The target is a phospholipid/glycerol acyltransferase domain-containing protein from Vulcanimicrobiota bacterium.

Target sequence: MSWQRAQRVAGFEACFALYLRWLMRRSFARVIVRCESAFPDAGYVAAPNHHSWWDGFLALSIHRAYAPKRPFNLMMDDEQLRRFPFFRMGGAFSVDASSVRAAYDAIAYGARCAREGAGLWIFPDGVLRPPLCAPNFTSGFVHAARAAEVPILPVAMRYLFLGEQKPTAIAAIGAPSDPHSRSAVRTVRERVTELLASIDGDLREARIDERYREVVRGSAGIDEIVAACSAPLRPRR

Starting minibinder sequence: MKTLKFKLSDGTKVALSADDIYFDPEYHFYLFFLTYEKLKEEGYSTDEIKEFFEEPSEDDDEEDFEEYLFSFASRFVS

Backbone model:
């Protein structure tokens, strides 16, 4: 096969989640999330914007904050999953966009996972896009959600420096979308765009603390250390 | 400096140094995987392994945690 299935191991998942929390605390000032409506109490397909090496880890962090008892599945580029084959133990599976049949089979596999109650994460504008072709990946999340009969969650993700040494990872999760709507791909893309703009508006209006849940609080950065050293006299090594 | 050498389940050979960990966070995932697999091989329970990966207390130096993981894993790699 030119793609790889997940091979979940619950002990691995639990241990990796602790390690990931440490890594996120080291890497970000904060990881903050807003959810527009009640998170689904069922399987779902999340469709975030494409932007970062961190995207899959942010996806897992969101899933564990809102649906910790559900399996997590992530569709990855096959080459990337071959570099880190142990991510299959945490629910990653791959897609090979160079083969239409392999891509269909990977999407059908993800749909079965979601039908069985998993949160399935698919990045619609992945790096798998051929330069001159329409993106097949853009429709794959809709096909998966339709086959699974689960809602689509539009997700906006941003990584911004907000006056601290380390960046803040920010996500906004939209209300569930019906996968059977006639223009589902366009509707979800427009929702993600609206959610991105709403994050920007929340920042402009200083509403982050009132609207966002802190999923991870980062470790101290250099600017926090400098502020502590400028306060009266409690330096620490 | 010590170099950790190991083989992934697909036969891929990997070698890690302290510099690899310091400058490339992707190598942290190999270090995590090696540590997890070795603890399972030595017969530790999932709960015992989780305790190993629990975050340091506020009194611990977080930068030393990476070196601790590397040093610990090196004891299990031949």

All structures and binding outcomes here are computed predictions, not measurements.

What does Phe29→Leu/Phe65→Tyr do to the starting binder, the initial template for mutation? Phe29, in binder helix 2, nestles among target Phe16, Tyr19, Leu23, Trp53, Phe57, Phe84, Phe86 and Phe87. Phe65, in helix 4, rests against target Trp22.

Result: Predicted binding is about the same, and the template stays. The binder shifts, with Tyr65 still on target Trp22 and Leu29 losing target Phe16, Tyr19 and Leu23. Leucine probably preserves enough hydrophobic contact to compensate.

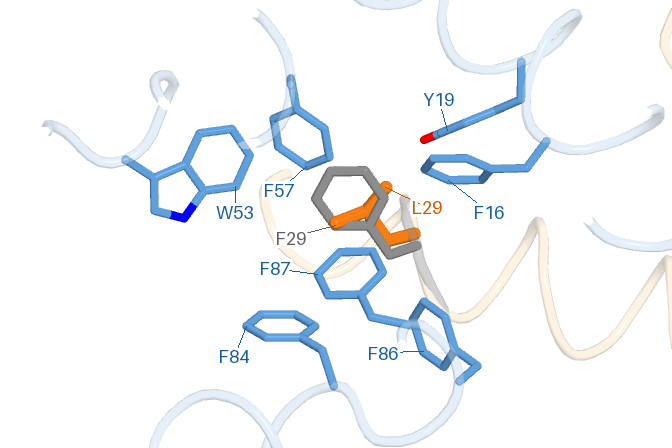
Phe29→Leu, with the old side chain gray, the new one orange, and target Phe16, Tyr19, Trp53, Phe57, Phe84, Phe86 and Phe87 blue. These views use one predicted model apiece and draw its polar contacts as dashes; only those that persist from model to model count as bonds in the text.

How does Phe29→Leu/Glu55→Lys fare? Binder Phe29 fills that aromatic cluster, while Glu55, in helix 3, touches target Trp22 and forms salt bridges with target Arg21 and Arg25.

Result: Again, predicted binding hardly changes, so the template is kept. In a shifted pose, Leu29 retains most of the cluster and Lys55 has no stable partner. The salt bridges seem dispensable, perhaps because binder Phe53 and Glu54 now reach target Leu18.

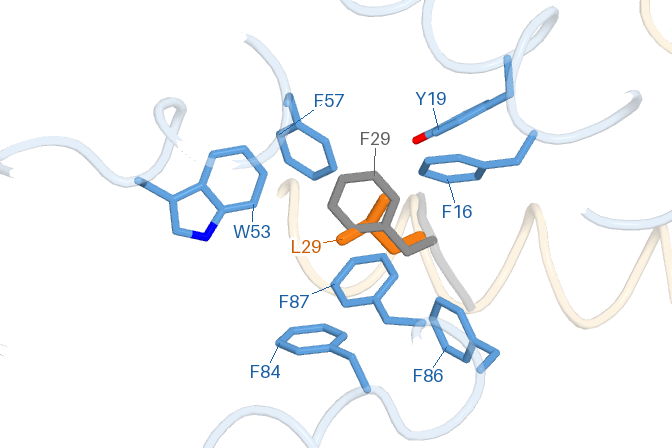
Phe29→Leu among target aromatics including Tyr19, Trp53 and Phe86.

What follows from Phe33→Ala/Glu55→Asp? Phe33, in binder helix 2, lies against target Phe86 and Met89, and Glu55 pairs with the target's Arg21 and Arg25.

Result: The pair is predicted to weaken binding, and the binder cannot be placed reliably. Since aspartate keeps the charge, losing the ring is the likelier cause, though neither mutation is tested alone.

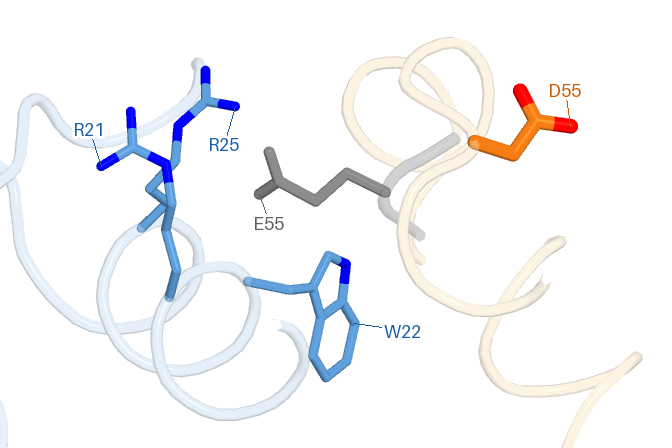
Glu55→Asp beside target Arg21, Trp22 and Arg25.

What about Phe32→Leu/Phe53→Met? Binder Phe32, in helix 2, contacts target Phe12, Cys15, Phe16 and Tyr19, while Phe53, in helix 3, meets the same cysteine.

Result: Binding is predicted to weaken, and no dependable complex emerges. Both replacements are hydrophobic, which suggests that size or ring shape matters at one or both positions.

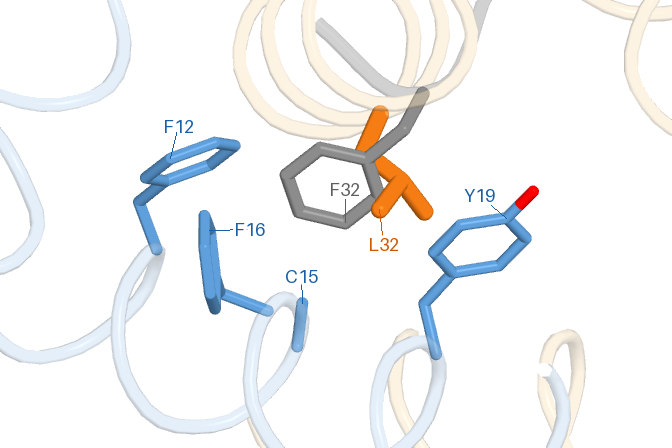
Phe32→Leu with target Phe12, Cys15, Phe16 and Tyr19.

How does Tyr36→Asn/Leu69→Ile compare? Tyr36, in binder helix 2, covers target Gly11, Phe12 and Cys15 and hydrogen-bonds to the Phe12 backbone. Leu69, in helix 4, grazes target Tyr19.

Result: This variant is predicted to weaken binding, leaving the pose uncertain. Asparagine may be too short and polar to replace tyrosine, although the branched isoleucine could also disturb its helix.

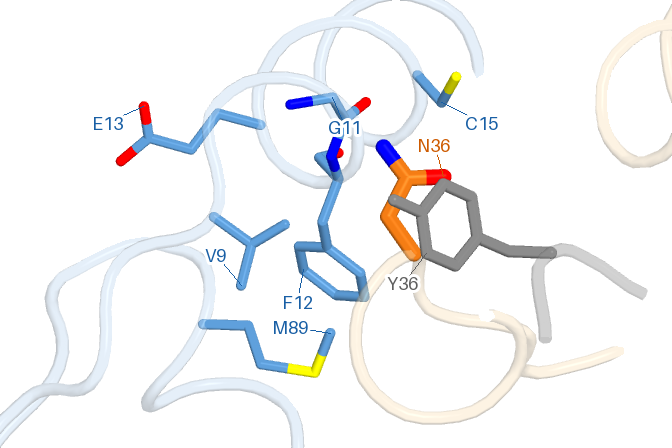
Tyr36→Asn laid onto the template's pose, near target residues including Gly11, Phe12 and Cys15.

What happens with Leu8→Lys/Phe33→Trp/Tyr36→Asn? Leu8, in the binder's first strand, touches target Pro85. Binder Phe33 meets target Phe86 and Met89, and Tyr36 covers the patch around target Phe12.

Result: Weaker binding is predicted, without a trustworthy pose. Added charge, a bulkier ring and the lost tyrosine could each fit poorly against this nonpolar surface.

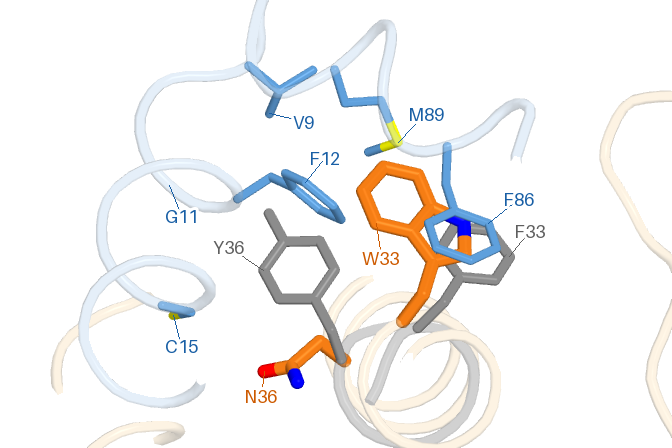
Tyr36→Asn and Phe33→Trp laid onto the template's pose, near target residues including Phe12, Cys15, Phe86 and Met89.

What is the effect of His28→Tyr/Tyr36→Gln/Glu55→Gln? His28, in binder helix 2, leans on target Tyr19 and makes a backbone hydrogen bond to it. Tyr36 bonds to the target's Phe12 backbone, and Glu55 pairs with target arginines.

Result: The mutations are predicted to weaken binding, and the binder's position is unresolved. Replacing Tyr36 with an amide is a recurring suspect, but always in company.

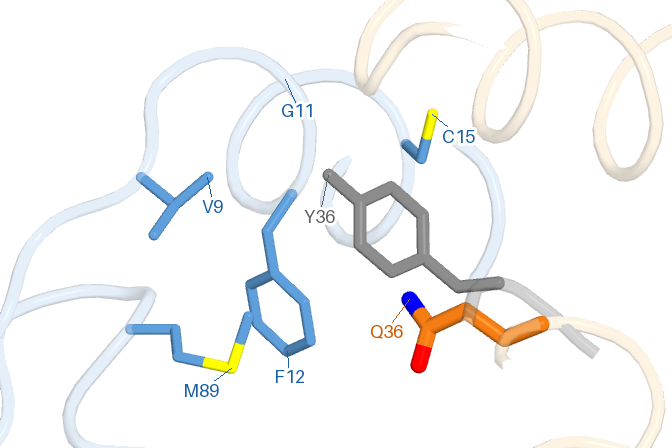
Tyr36→Gln laid onto the template's pose, with target Val9, Gly11, Phe12, Cys15 and Met89.

Where does Phe33→Arg/Glu66→Tyr lead? Binder Phe33 sits against target Phe86 and Met89. Glu66, in helix 4, touches target Trp22 and forms a salt bridge with target Arg26.

Result: Predicted binding weakens, with no clear binding geometry. Putting a charge on a hydrophobic patch and removing a salt bridge are both plausible costs.

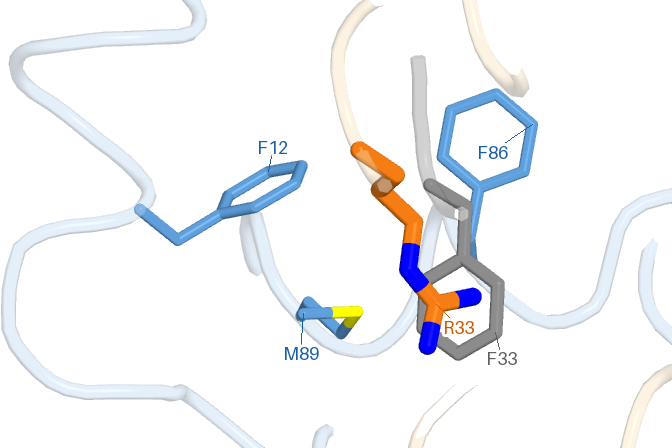
Phe33→Arg beside target Phe12, Phe86 and Met89.

What does Asp10→Asn/Phe65→Tyr do? Asp10, in a binder loop, only brushes target Pro85, and Phe65 rests on target Trp22.

Result: This pair is predicted to strengthen binding and becomes the template. The pose shifts, and Asn10 settles against target Pro85 and hydrogen-bonds to the backbone of target Arg82. Tyr65 stays on target Trp22. The neutral amide and its new bond may explain the gain, since Tyr65 appeared earlier in a variant with no net benefit.

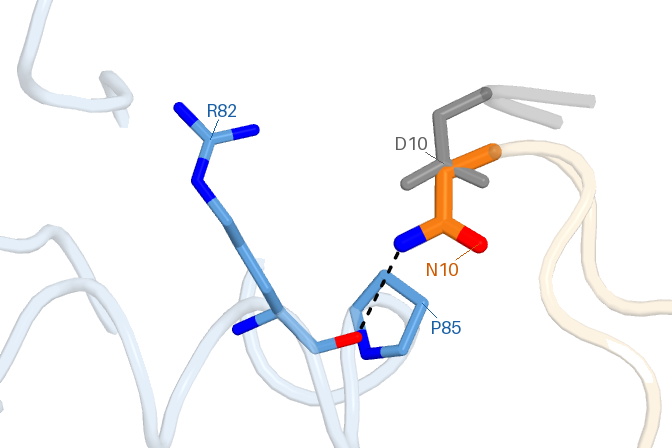
Asp10→Asn with target Arg82 and Pro85.

How does Ser9→Pro/Lys50→Ile fare? Binder loop residue Ser9 has no lasting target contact, while Lys50, in helix 3, lies along target Ala14, Cys15 and Leu18.

Result: Binding is predicted to strengthen, making this the template. Pro9 skims target Pro85 and Phe86, Ile50 contacts target Ala14, and binder Phe53 gains target Leu18 while losing target Tyr19. Proline may stiffen the loop, and isoleucine may suit the nonpolar helix face better than lysine.

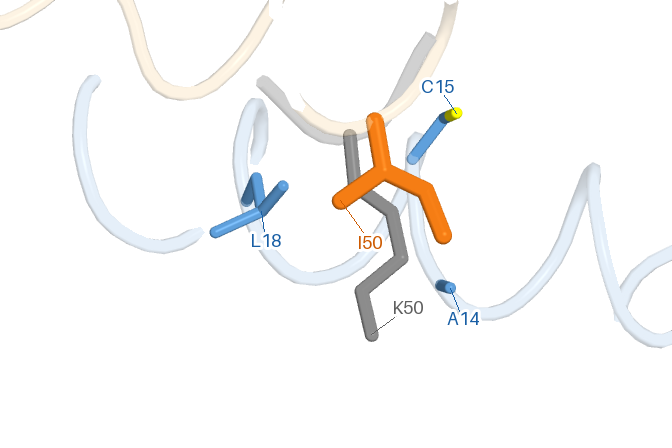
Lys50→Ile beside target Ala14, Cys15 and Leu18.

What comes of Glu26→Asp/Phe72→Glu? Glu26, in binder helix 2, touches target Trp53 and Phe84, hydrogen-bonds to that tryptophan and forms a salt bridge with target Arg83. Phe72, in helix 4, has no consistent target partner.

Result: The variant is predicted to weaken binding. Asp26 keeps the same interactions, binder Phe29 loses target Tyr19, and binder Glu55 regains a salt bridge to target Arg21. These contacts explain little; Glu72 might unsettle the binder's own fold.

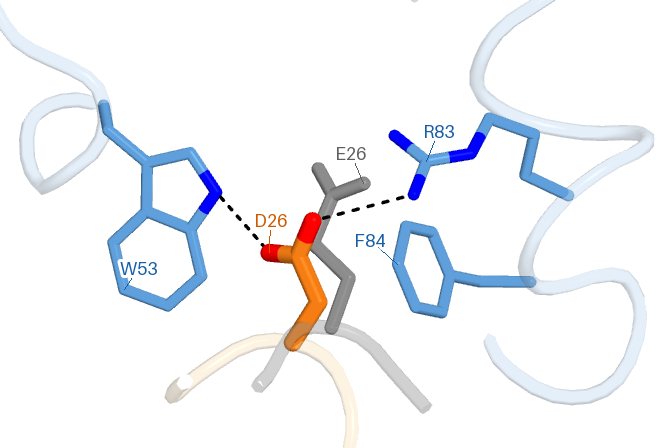
Glu26→Asp with target Trp53, Arg83 and Phe84.

And Ala18→Leu/Phe23→Lys/Glu26→Asp? Ala18 and Phe23, in binder helix 1, make no sustained target contact, while Glu26 engages target Trp53, Arg83 and Phe84.

Result: Together they are predicted to strengthen binding greatly, and the variant becomes the template. Asp26 keeps the hydrogen bond and salt bridge, and Leu18 and Lys23 remain outside the interface. Binder Phe33 gains target Met89 and Ile50 gains target Cys15, while binder His28 and Phe29 lose some interactions. The contacts do not account for so large a gain, which may arise within the binder.

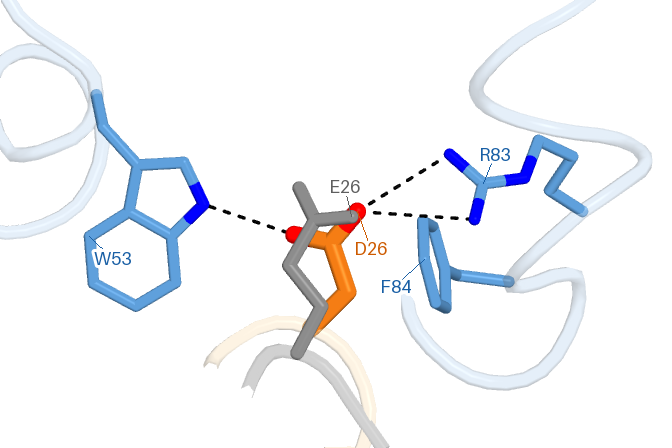
Glu26→Asp beside target Trp53, Arg83 and Phe84.

What happens with Glu62→Lys/Phe72→Glu? Binder loop residue Glu62 lightly touches target Trp22, and Phe72 still lacks a steady partner on the target.

Result: Predicted binding weakens sharply. Lys62 still grazes target Trp22 and Glu72 stays off the interface. Binder Phe33 loses target Met89, but other contacts form, leaving the cause unclear. Both variants carrying Glu72 fare worse, hinting that Phe72 supports the fold.

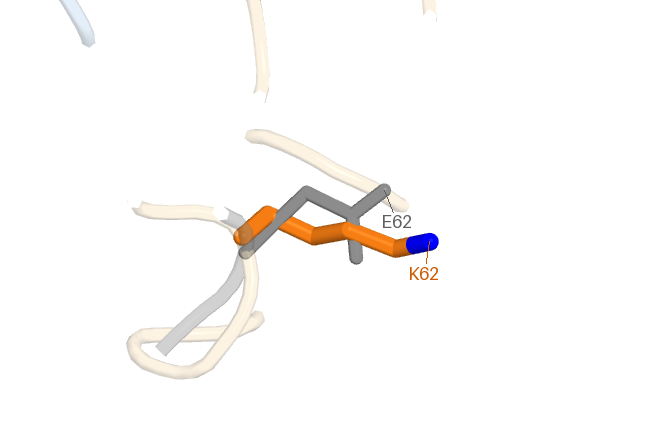
Glu62→Lys, with no target residue near enough to be drawn.

How does Phe29→Asn/Ile50→Ala/Glu63→Asp compare? Binder Phe29 occupies the target's aromatic cluster, Ile50 touches target Ala14 and Cys15, and loop residue Glu63 has no regular target contact.

Result: These mutations are predicted to weaken binding. The binder shifts, and Asn29 keeps only target Phe84, Phe86 and Phe87. Ala50 just reaches target Cys15 and Leu18, and Asp63 brushes target Arg26. Reduced hydrophobic burial is the likely cost.

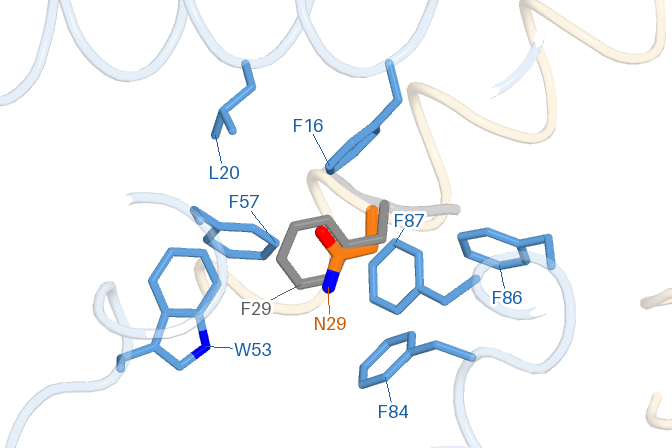
Phe29→Asn among target residues including Phe16, Trp53, Phe57, Phe84, Phe86 and Phe87.

What about Tyr36→Phe/Ser57→Val? Binder Tyr36 lies against target Phe12 and Cys15, and Ser57, in helix 3, skims target Arg21 and Arg25.

Result: Much weaker binding is predicted, in a different pose. Phe36 meets target Cys15 and Leu18, while Val57 grazes target Arg234. The tyrosine hydroxyl may help position the binder, though valine could also drive the change.

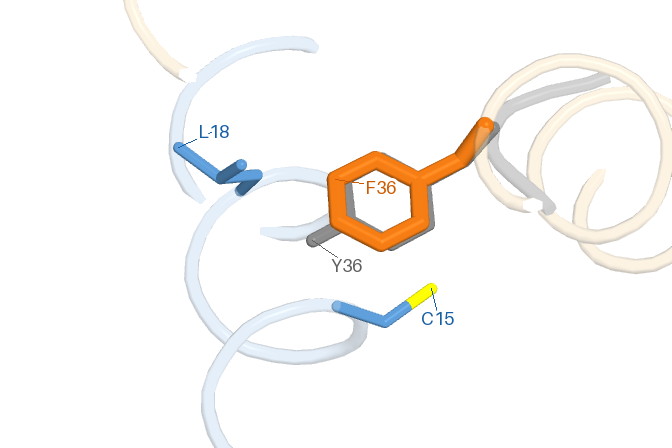
Tyr36→Phe with target Cys15 and Leu18, the template laid onto the new pose.

What does Pro25→Ala/Phe33→Leu do? In binder helix 2, Pro25 rests against target Trp53, and Phe33 against target Phe86 and Met89.

Result: The pair is predicted to weaken binding greatly, with no reliable placement on the target. Leucine may cover the patch less well than phenylalanine, and alanine may sacrifice proline's rigidity and fit against the tryptophan.

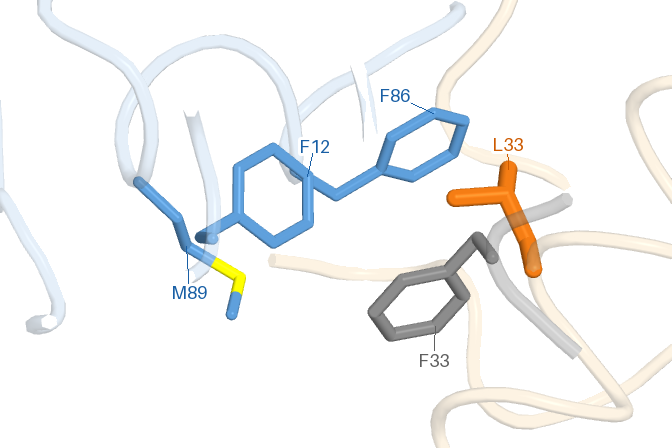
Phe33→Leu laid onto the template's pose, with target Phe12, Phe86 and Met89.

The best design carries Ser9→Pro/Asp10→Asn/Ala18→Leu/Phe23→Lys/Glu26→Asp/Lys50→Ile/Phe65→Tyr. It is predicted to bind far more strongly than the starting binder, through a confidently modelled interface.

Final sequence: MKTLKFKLPNGTKVALSLDDIYKDPDYHFYLFFLTYEKLKEEGYSTDEIIEFFEEPSEDDDEEDYEEYLFSFASRFVS

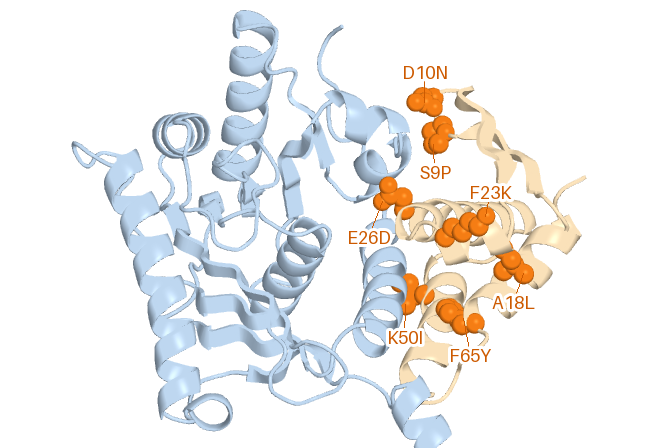
The final complex, with the target pale blue, the binder pale orange and side chains that differ from the start as orange spheres.

The predictions favor an aromatic face on binder helix 2: Phe29 in the target's aromatic cluster, Tyr30 and Phe33 around target Phe86, and Phe32 and Tyr36 over target Phe12 and Cys15. Leucine appears tolerable at position 29. Hydrophobic binder residues Ile49, Ile50 and Phe53 extend the cover around target Cys15, while binder His28 and Tyr65 meet target Tyr19 and Trp22.

At the rim, the favored binder sets Leu8 and Pro9 against target Phe86, and Pro25 against target Trp53. Its polar residues have specific partners: Asn10 bonds to the target's Arg82 backbone, and acidic Asp26 and Glu66 pair with target Arg83 and Arg26, respectively.

The predictions disfavor variants that make binder position 29 small and polar, replace Phe32, Phe33 or Tyr36 even with similar residues, or put glutamate at position 72. Because every variant combines mutations, each of these preferences remains an inference.